# A two-helix minibinder on a Knr4/Smi1-like domain

The starting design is a 65-residue minibinder whose two helices lie against a bacterial Knr4/Smi1-like domain-containing protein.

Target sequence: MKLQNEEIKMDVTNKDKKMNLFKDSKLLYEGRESQLSEEEIRQLLGINCDKINNFIQLYLIYDGIFFPKQAMMFRHTFYTITKGDWDKIEIGFFLKFDDIIKTRKLQIENNTGLDYFTQTHIPFADDGFGNDIWIEISTGVIKVFYHEYSIEEGLITVAPNFDDFCSSLENWTLK

Starting binder: MTRAEILARRLSQQAISIEKLLDFLASHRGSGDADDALLDQVERFFDRYRDVLGQYREALEEERR

Co-folded model of the target and the binder:
């Protein structure tokens, strides 16, 4: 009973921290409670820098996040659009941690010319079309790779860091 | 790559996305409204897959001419 009450108290505190990351008050999201430690996240992902601390803090609270009203951001929020004719990035869901590990391993094993990329980036979200959203470990820069294009055409930088990325998310509003 | 080869790659990646979403569904418990929304997203992922599969069939027919 006391442990349950302490867990509930900690969950409320962690949700308050998480709500700072998603700044659109209308954005609906639901997370799967995390059972991960910071040591586990850092060791399994090979993270030894502090540039992505808020990414780690999110996965200490939620191990995967779903968006009931879907989520998106505009490509022009942080950068001028220079390639492709679409203006939005869909975010279907944030991956469970074990799916992050599987996705990285799968991309390394397939060796499609992405070995260096997959060793320096973490795939944390899926757009619903098979494209992953990645964070660069050394910088925190957010990128999406559209697999149907070449790496030169299909790798799009979308946000300068995790905090800016999360704060730019909103419910899907245009069909 | 040809258009057919591109679409085959997209189908393969979409299947991985569907697997991840179904795994999320199996392990996630939320409100009743959230459960319905998650099921709706599963249906959207399958609808998208079916649409791309149709395009893939068209691309293969194009190559056979």
């Amino acid at each position: 009973m006391k442990l349950q009450n302490e867990e509930i108290k900690m969950d409320v505190t962690n949700k308050d921290k998480k709500m700072n990351l998603f700044k659109d008050s209308k954005l609906l999201y639901e997370g799967r409670e995390s059972q991960l430690s910071e040591e586990e996240i850092r060791q399994l992902l090979g993270i030894n820098c502090d540039k992505i601390n808020n990414f780690i803090q999110l996965y200490l609270i939620y191990d995967g996040i779903f968006f009931p009203k879907q989520a998106m951001m505009f490509r022009h929020t942080f950068y001028t659009i220079t390639k492709g004719d679409w203006d939005k990035i869909e975010i279907g869901f944030f991956l469970k941690f074990d799916d992050i590990i599987k996705t990285r391993k799968l991309q390394i094993e397939n060796n499609t010319g992405l070995d260096y990329f997959t060793q320096t980036h973490i795939p944390f979200a899926d757009d619903g079309f098979g494209n992953d959203i990645w964070i660069e470990i050394s910088t925190g820069v957010i990128k999406v790779f559209y697999h149907e294009y070449s790496i030169e055409e299909g790798l799009i930088t979308v946000a300068p860091n995790f905090d800016d990325f999360c704060s730019s998310l909103e419910n899907w509003t245009l069909k | 790559m040809t258009r057919a080869e591109i679409l085959a790659r997209r189908l393969s990646q979409q299947a991985i996305s569907i697997e991840k979403l179904l795994d999320f569904l199996a392990s996630h418990r939320g409100s009743g409204d959230a459960d319905d929304a998650l099921l709706d997203q599963v249906e959207r992922f399958f609808d998208r897959y079916r649409d791309v599969l149709g395009q893939y069939r068209e691309a293969l027919e194009e190559e056979r001419r």

Helix 1 runs from I6 and R10, beside target E148, through K20, at target D126 and D132, to L21 and F24, on an aromatic surface formed by target F66 and F93. Helix 2 meets that surface through A37, L38 and F45, and its R48 pairs with target E90.

All structures and outcomes here are computed predictions, plausible but untested by experiment. Each round mutates the parent, the top-scoring design up to that point. Mutated positions always belong to the binder.

## The acidic patch and the aromatic surface

Round 1 makes K20R. The lysine lies along target F93, L95 and D99 and forms salt bridges with D126 and D132. The variant scores level with the parent and is not kept. Arginine retains both bridges and adds a hydrogen bond to target T103, so either long cation seems to suit this acidic patch.

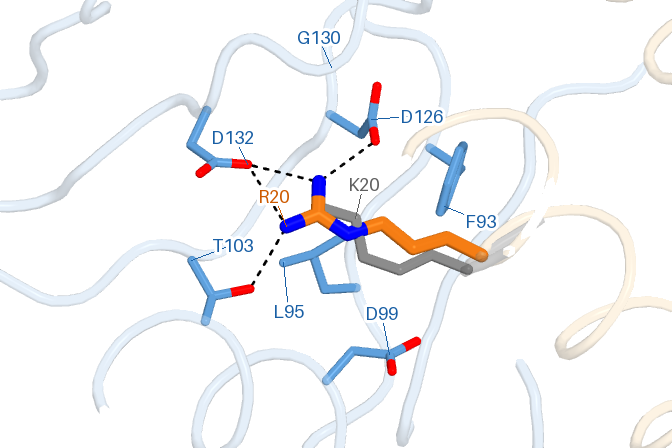
K20R near target F93, T103, D126 and D132, with the old side chain gray, the new one orange and the target blue. Each close-up shows one of several predicted models, with close polar atoms joined by dashes; a bond that most other predictions lack is treated as absent in the text.

Round 2 tries L38F, where leucine rests against target F66. It scores below the parent. Phenylalanine still meets F66, while binder I6 loses touch with target E148. The larger ring may nudge the binder, though the contacts give no clear explanation.

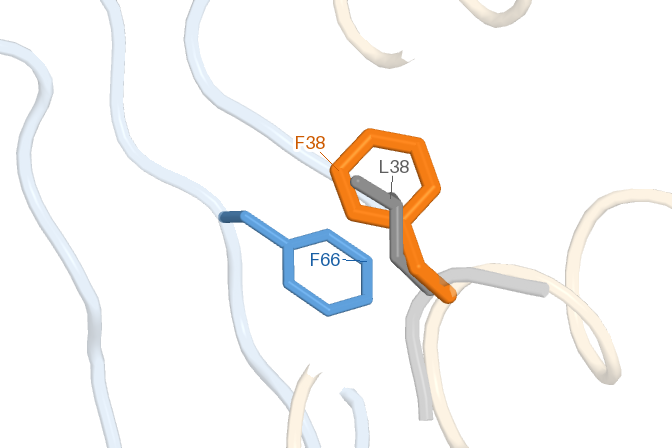
L38F beside target F66.

Round 3 combines Q13M, Q14E and L38P. Q13 contacts target G130 and H147, Q14 contacts F129, and L38 contacts F66. The result falls far below the parent, and the model cannot place the binder reliably. Proline probably disrupts helix 2, but the other mutations may contribute.

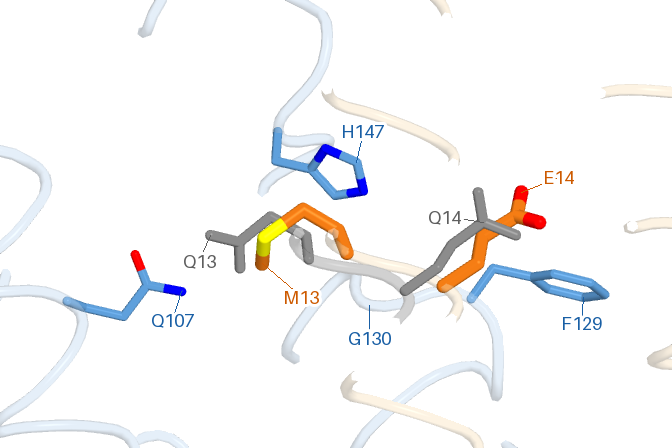
Q13M and Q14E near target F129, G130 and H147.

Round 4 introduces Q41D at a glutamine that only grazes target F66 and G92. The score is essentially unchanged, and the parent stays. Aspartate sits against F66, suggesting that this position tolerates a shorter, charged side chain.

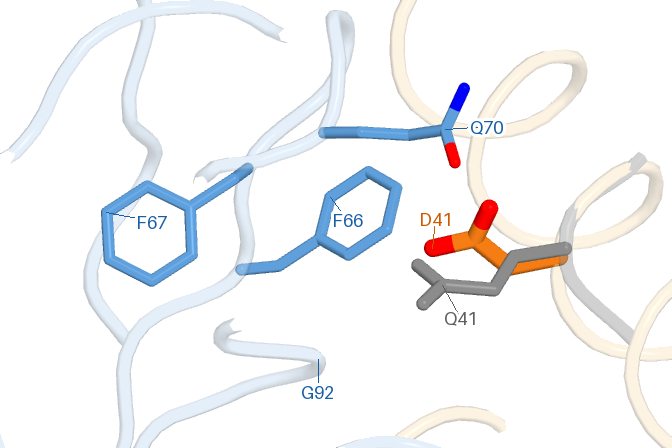
Q41D near target F66 and G92.

Round 5 brings together S17N, F24D and F45E. S17 hydrogen-bonds to target D126 and the G130 backbone, F24 covers target G64, I65, F66 and F93, and F45 lies on F93 and G128. This variant scores far below the parent, with no dependable bound arrangement. Replacing both rings with carboxylates likely strips away nonpolar contact and buries charge, although no mutation is isolated.

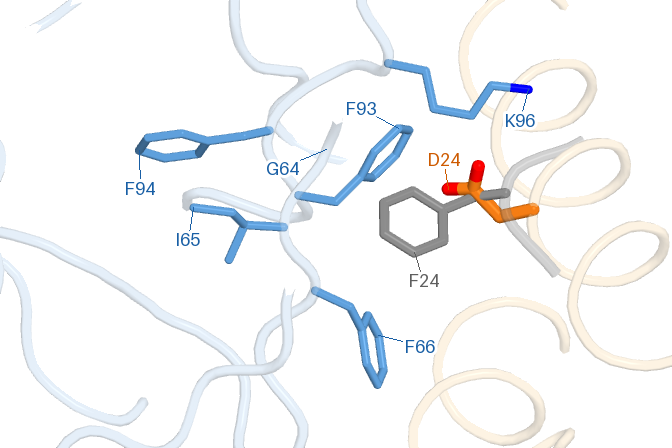
F24D, overlaid on the parent's pose, near target G64, I65, F66 and F93.

Round 6 tests K20Q, replacing the lysine that bridges target D126 and D132. It lands far below the parent. Glutamine touches target F93, L95 and K96 but makes neither bridge, the binder shifts, and F45 leaves its target contacts. Since arginine is tolerated, positive charge here probably anchors the pose.

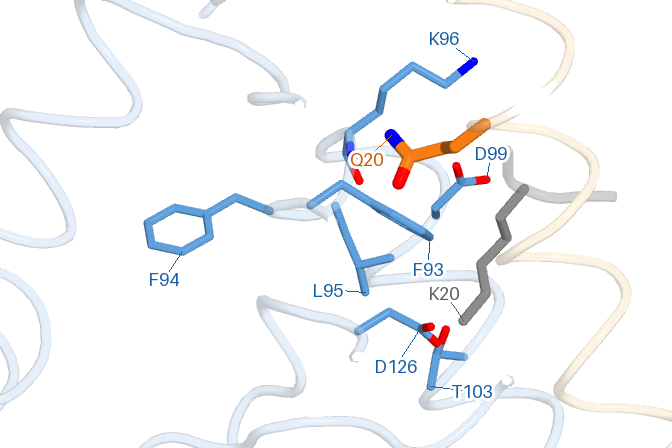
K20Q near target F93, L95, K96 and D126.

## Position 45 and the surrounding contacts

Round 7 makes F45Y, at the ring lying on target F93 and G128. The variant scores above the parent and replaces it. Tyrosine keeps those contacts and hydrogen-bonds to target D126, while binder K20 gives up its D126 bridge and F93 contact and bonds to T103. The likely advantage is a ring that covers the nonpolar surface while offering a hydroxyl to its polar edge.

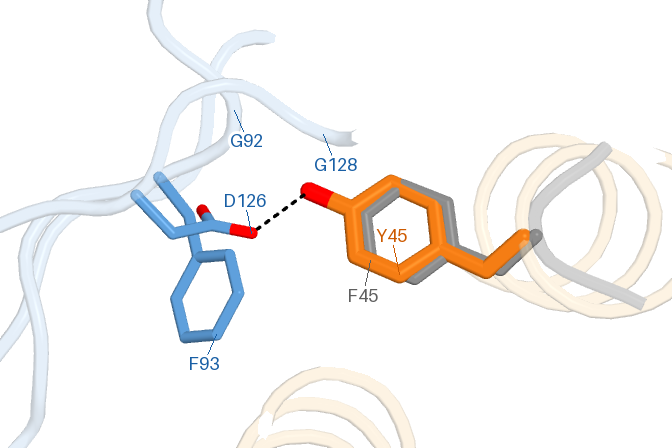
F45Y among target G92, F93, D126 and G128.

Round 8 applies M1N, I6V and Y45F. M1 brushes target E148, I6 rests against it, and Y45 bonds to D126. Together they score below the parent. N1 makes no lasting contact, V6 scarcely reaches E148, and F45 lacks the hydrogen bond. This fits round 7, though the losses at E148 may also count.

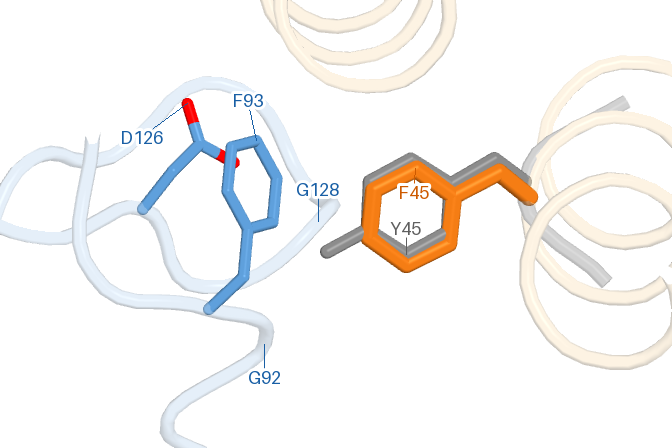
Y45F among target G92, F93, D126 and G128.

Round 9 tries I6H, D23Y and Y45V. I6 meets target E148, D23 pairs with target K96 despite nearby D98 and D99, and Y45 spans F93, D126 and G128. The score drops far below the parent's, and the binder's placement becomes uncertain. Valine is probably too short to replace the ring, but the lost aspartate or the new histidine could matter too.

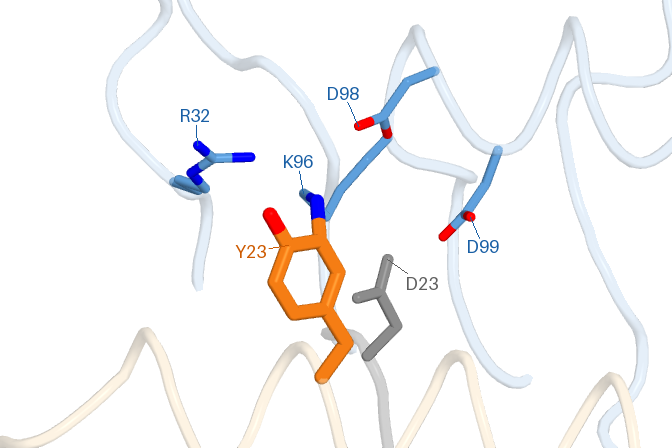
D23Y near target R32, K96, D98 and D99.

Round 10 combines S17H, A34N and R48N. In this parent, S17 lightly touches target F93, D126 and G130, and A34 skims E30 and F66. R48 pairs with target E90, touches F129 and bonds to the G128 backbone. The variant roughly ties with the parent and is set aside. H17 hydrogen-bonds to target D126 and D132, and N34 to E30, while N48 keeps the backbone bond without the salt bridge. Gains and losses may cancel.

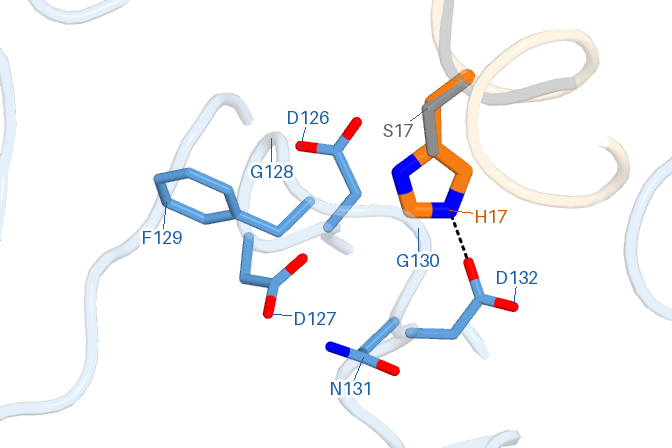
S17H near target D126, G130, N131 and D132.

Round 11 introduces R9E, A34K and Y45D. R9 grazes target H147, A34 grazes E30 and F66, and Y45 contacts F93, D126 and G128. The combination scores far below the parent. E9 and K34 remain marginal, and D45 makes no stable contact. Losing the ring and putting an acid near target D126 is the likeliest cause, though it is not tested alone.

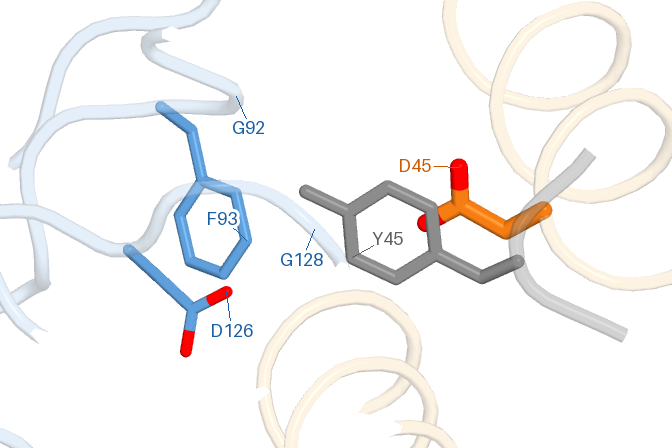
Y45D near target F93, D126 and G128.

## The loop region and the length of helix 1

Round 12 makes D36R, at a helix 2 position with no persistent target contact. It scores about even with the parent, which stays. Arginine finds no partner either, probably explaining why the charge reversal matters so little.

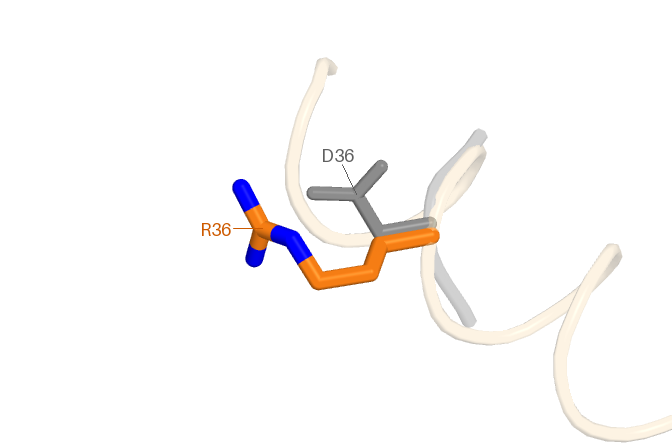
D36R, with no target residue close enough to draw.

Round 13 tests G30Y in the binder's connecting loop, where glycine stands clear of the target. The score holds steady, and the mutation is not adopted. Tyrosine also stays clear, so its bulk apparently adds nothing to the interface.

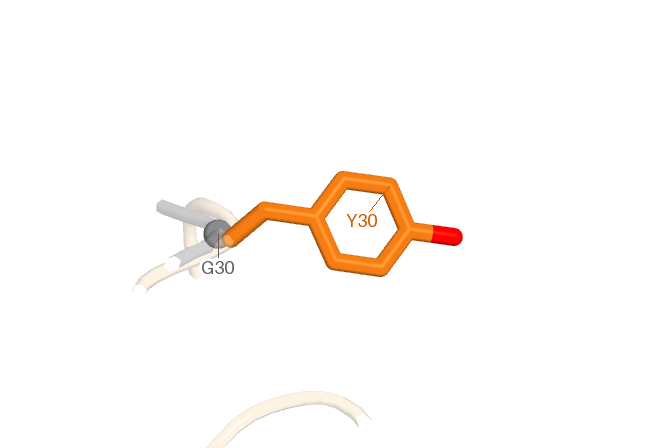
G30Y, with no target residue within drawing range.

Round 14 applies Q13T, Q14G and E19A. Q13 touches target G130 and hydrogen-bonds to H147, Q14 brushes F129 and G130, and E19 has no regular partner. The variant comes in far below the parent. T13 bonds to the target F129 backbone instead of H147, G14 and A19 add little, and binder Y45 loses target D126. Glycine may destabilize helix 1, but the mutations' effects cannot be separated.

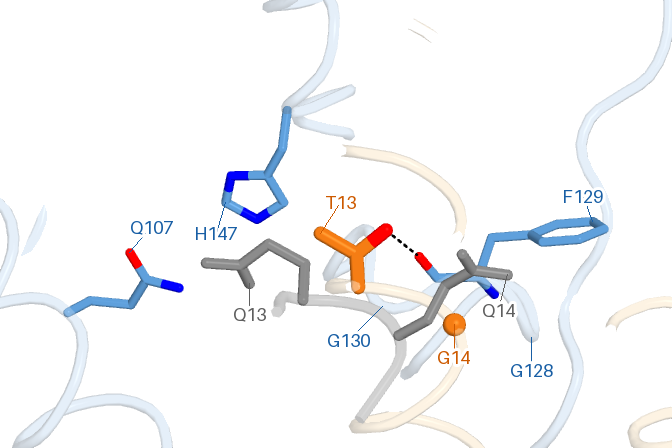
Q13T and Q14G near target F129, G130 and H147.

Round 15 tries S27A, at a serine that hydrogen-bonds to target R32. Its score is close to the parent's, and it is not carried forward. Alanine nestles against target R32 and K96, while binder D23 loses its K96 bridge. These peripheral polar links appear dispensable.

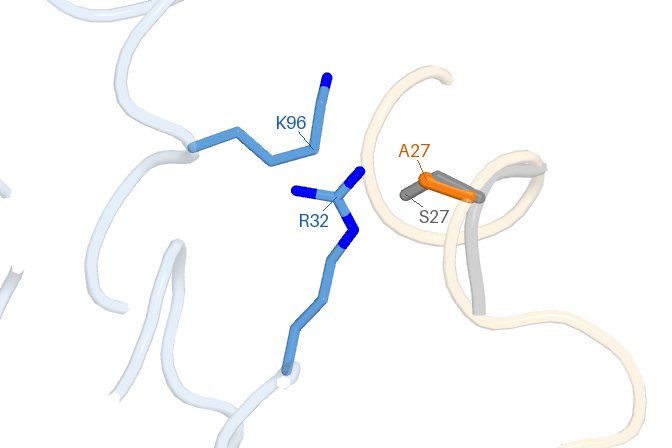
S27A beside target R32 and K96.

Round 16 combines I6R, Q13W and K20R. I6 rests on target E148, and Q13 meets G130 and H147. K20 lies along target L95 and D99, bonds to T103 and pairs with D132. This variant scores above the parent and takes its place. R6 forms a salt bridge with target E148 and touches Y149, W13 extends from G130 and H147 to L106, and R20 bridges both D126 and D132. Binder Y45 loses its D126 bond. Better charge pairing and broader nonpolar contact plausibly explain the gain, but no mutation can claim it alone, and K20R by itself made no difference in the starting design.

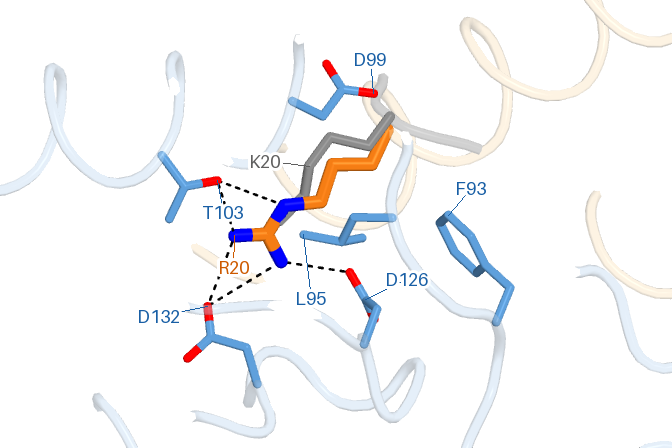
K20R among target F93, L95, D99, T103, D126 and D132.

## The whole interface

The best design carries I6R, Q13W, K20R and F45Y. It scores far above the starting design, and its interface is predicted with confidence.

Final binder: MTRAERLARRLSWQAISIERLLDFLASHRGSGDADDALLDQVERYFDRYRDVLGQYREALEEERR

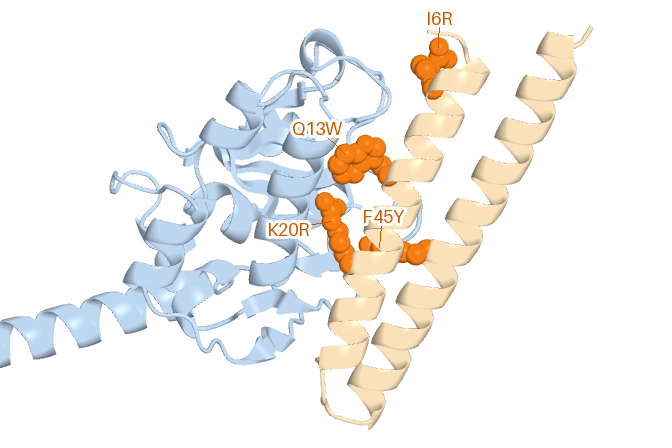
The final complex, with the target pale blue, the binder pale orange and the mutated side chains as orange spheres.

The predictions favor a long cation at binder position 20, facing target D126 and D132, beside nonpolar cover for target F66 and F93 from L21, F24, L38 and an aromatic at 45. Tyrosine outscores phenylalanine at 45 when changed alone, although its hydrogen bond is absent from the final model. As a set, arginines at 6 and 20 and tryptophan at 13 are also favored, with R6 joining R10 at target E148. Positions 27, 30, 36 and 41 tolerate the substitutions tried.

The predictions argue against removing the charge at 20 or enlarging L38 to phenylalanine. Less directly, because the evidence comes from combined mutations, they discourage acids at 24 and 45, small side chains at 45, and proline or glycine within the helices.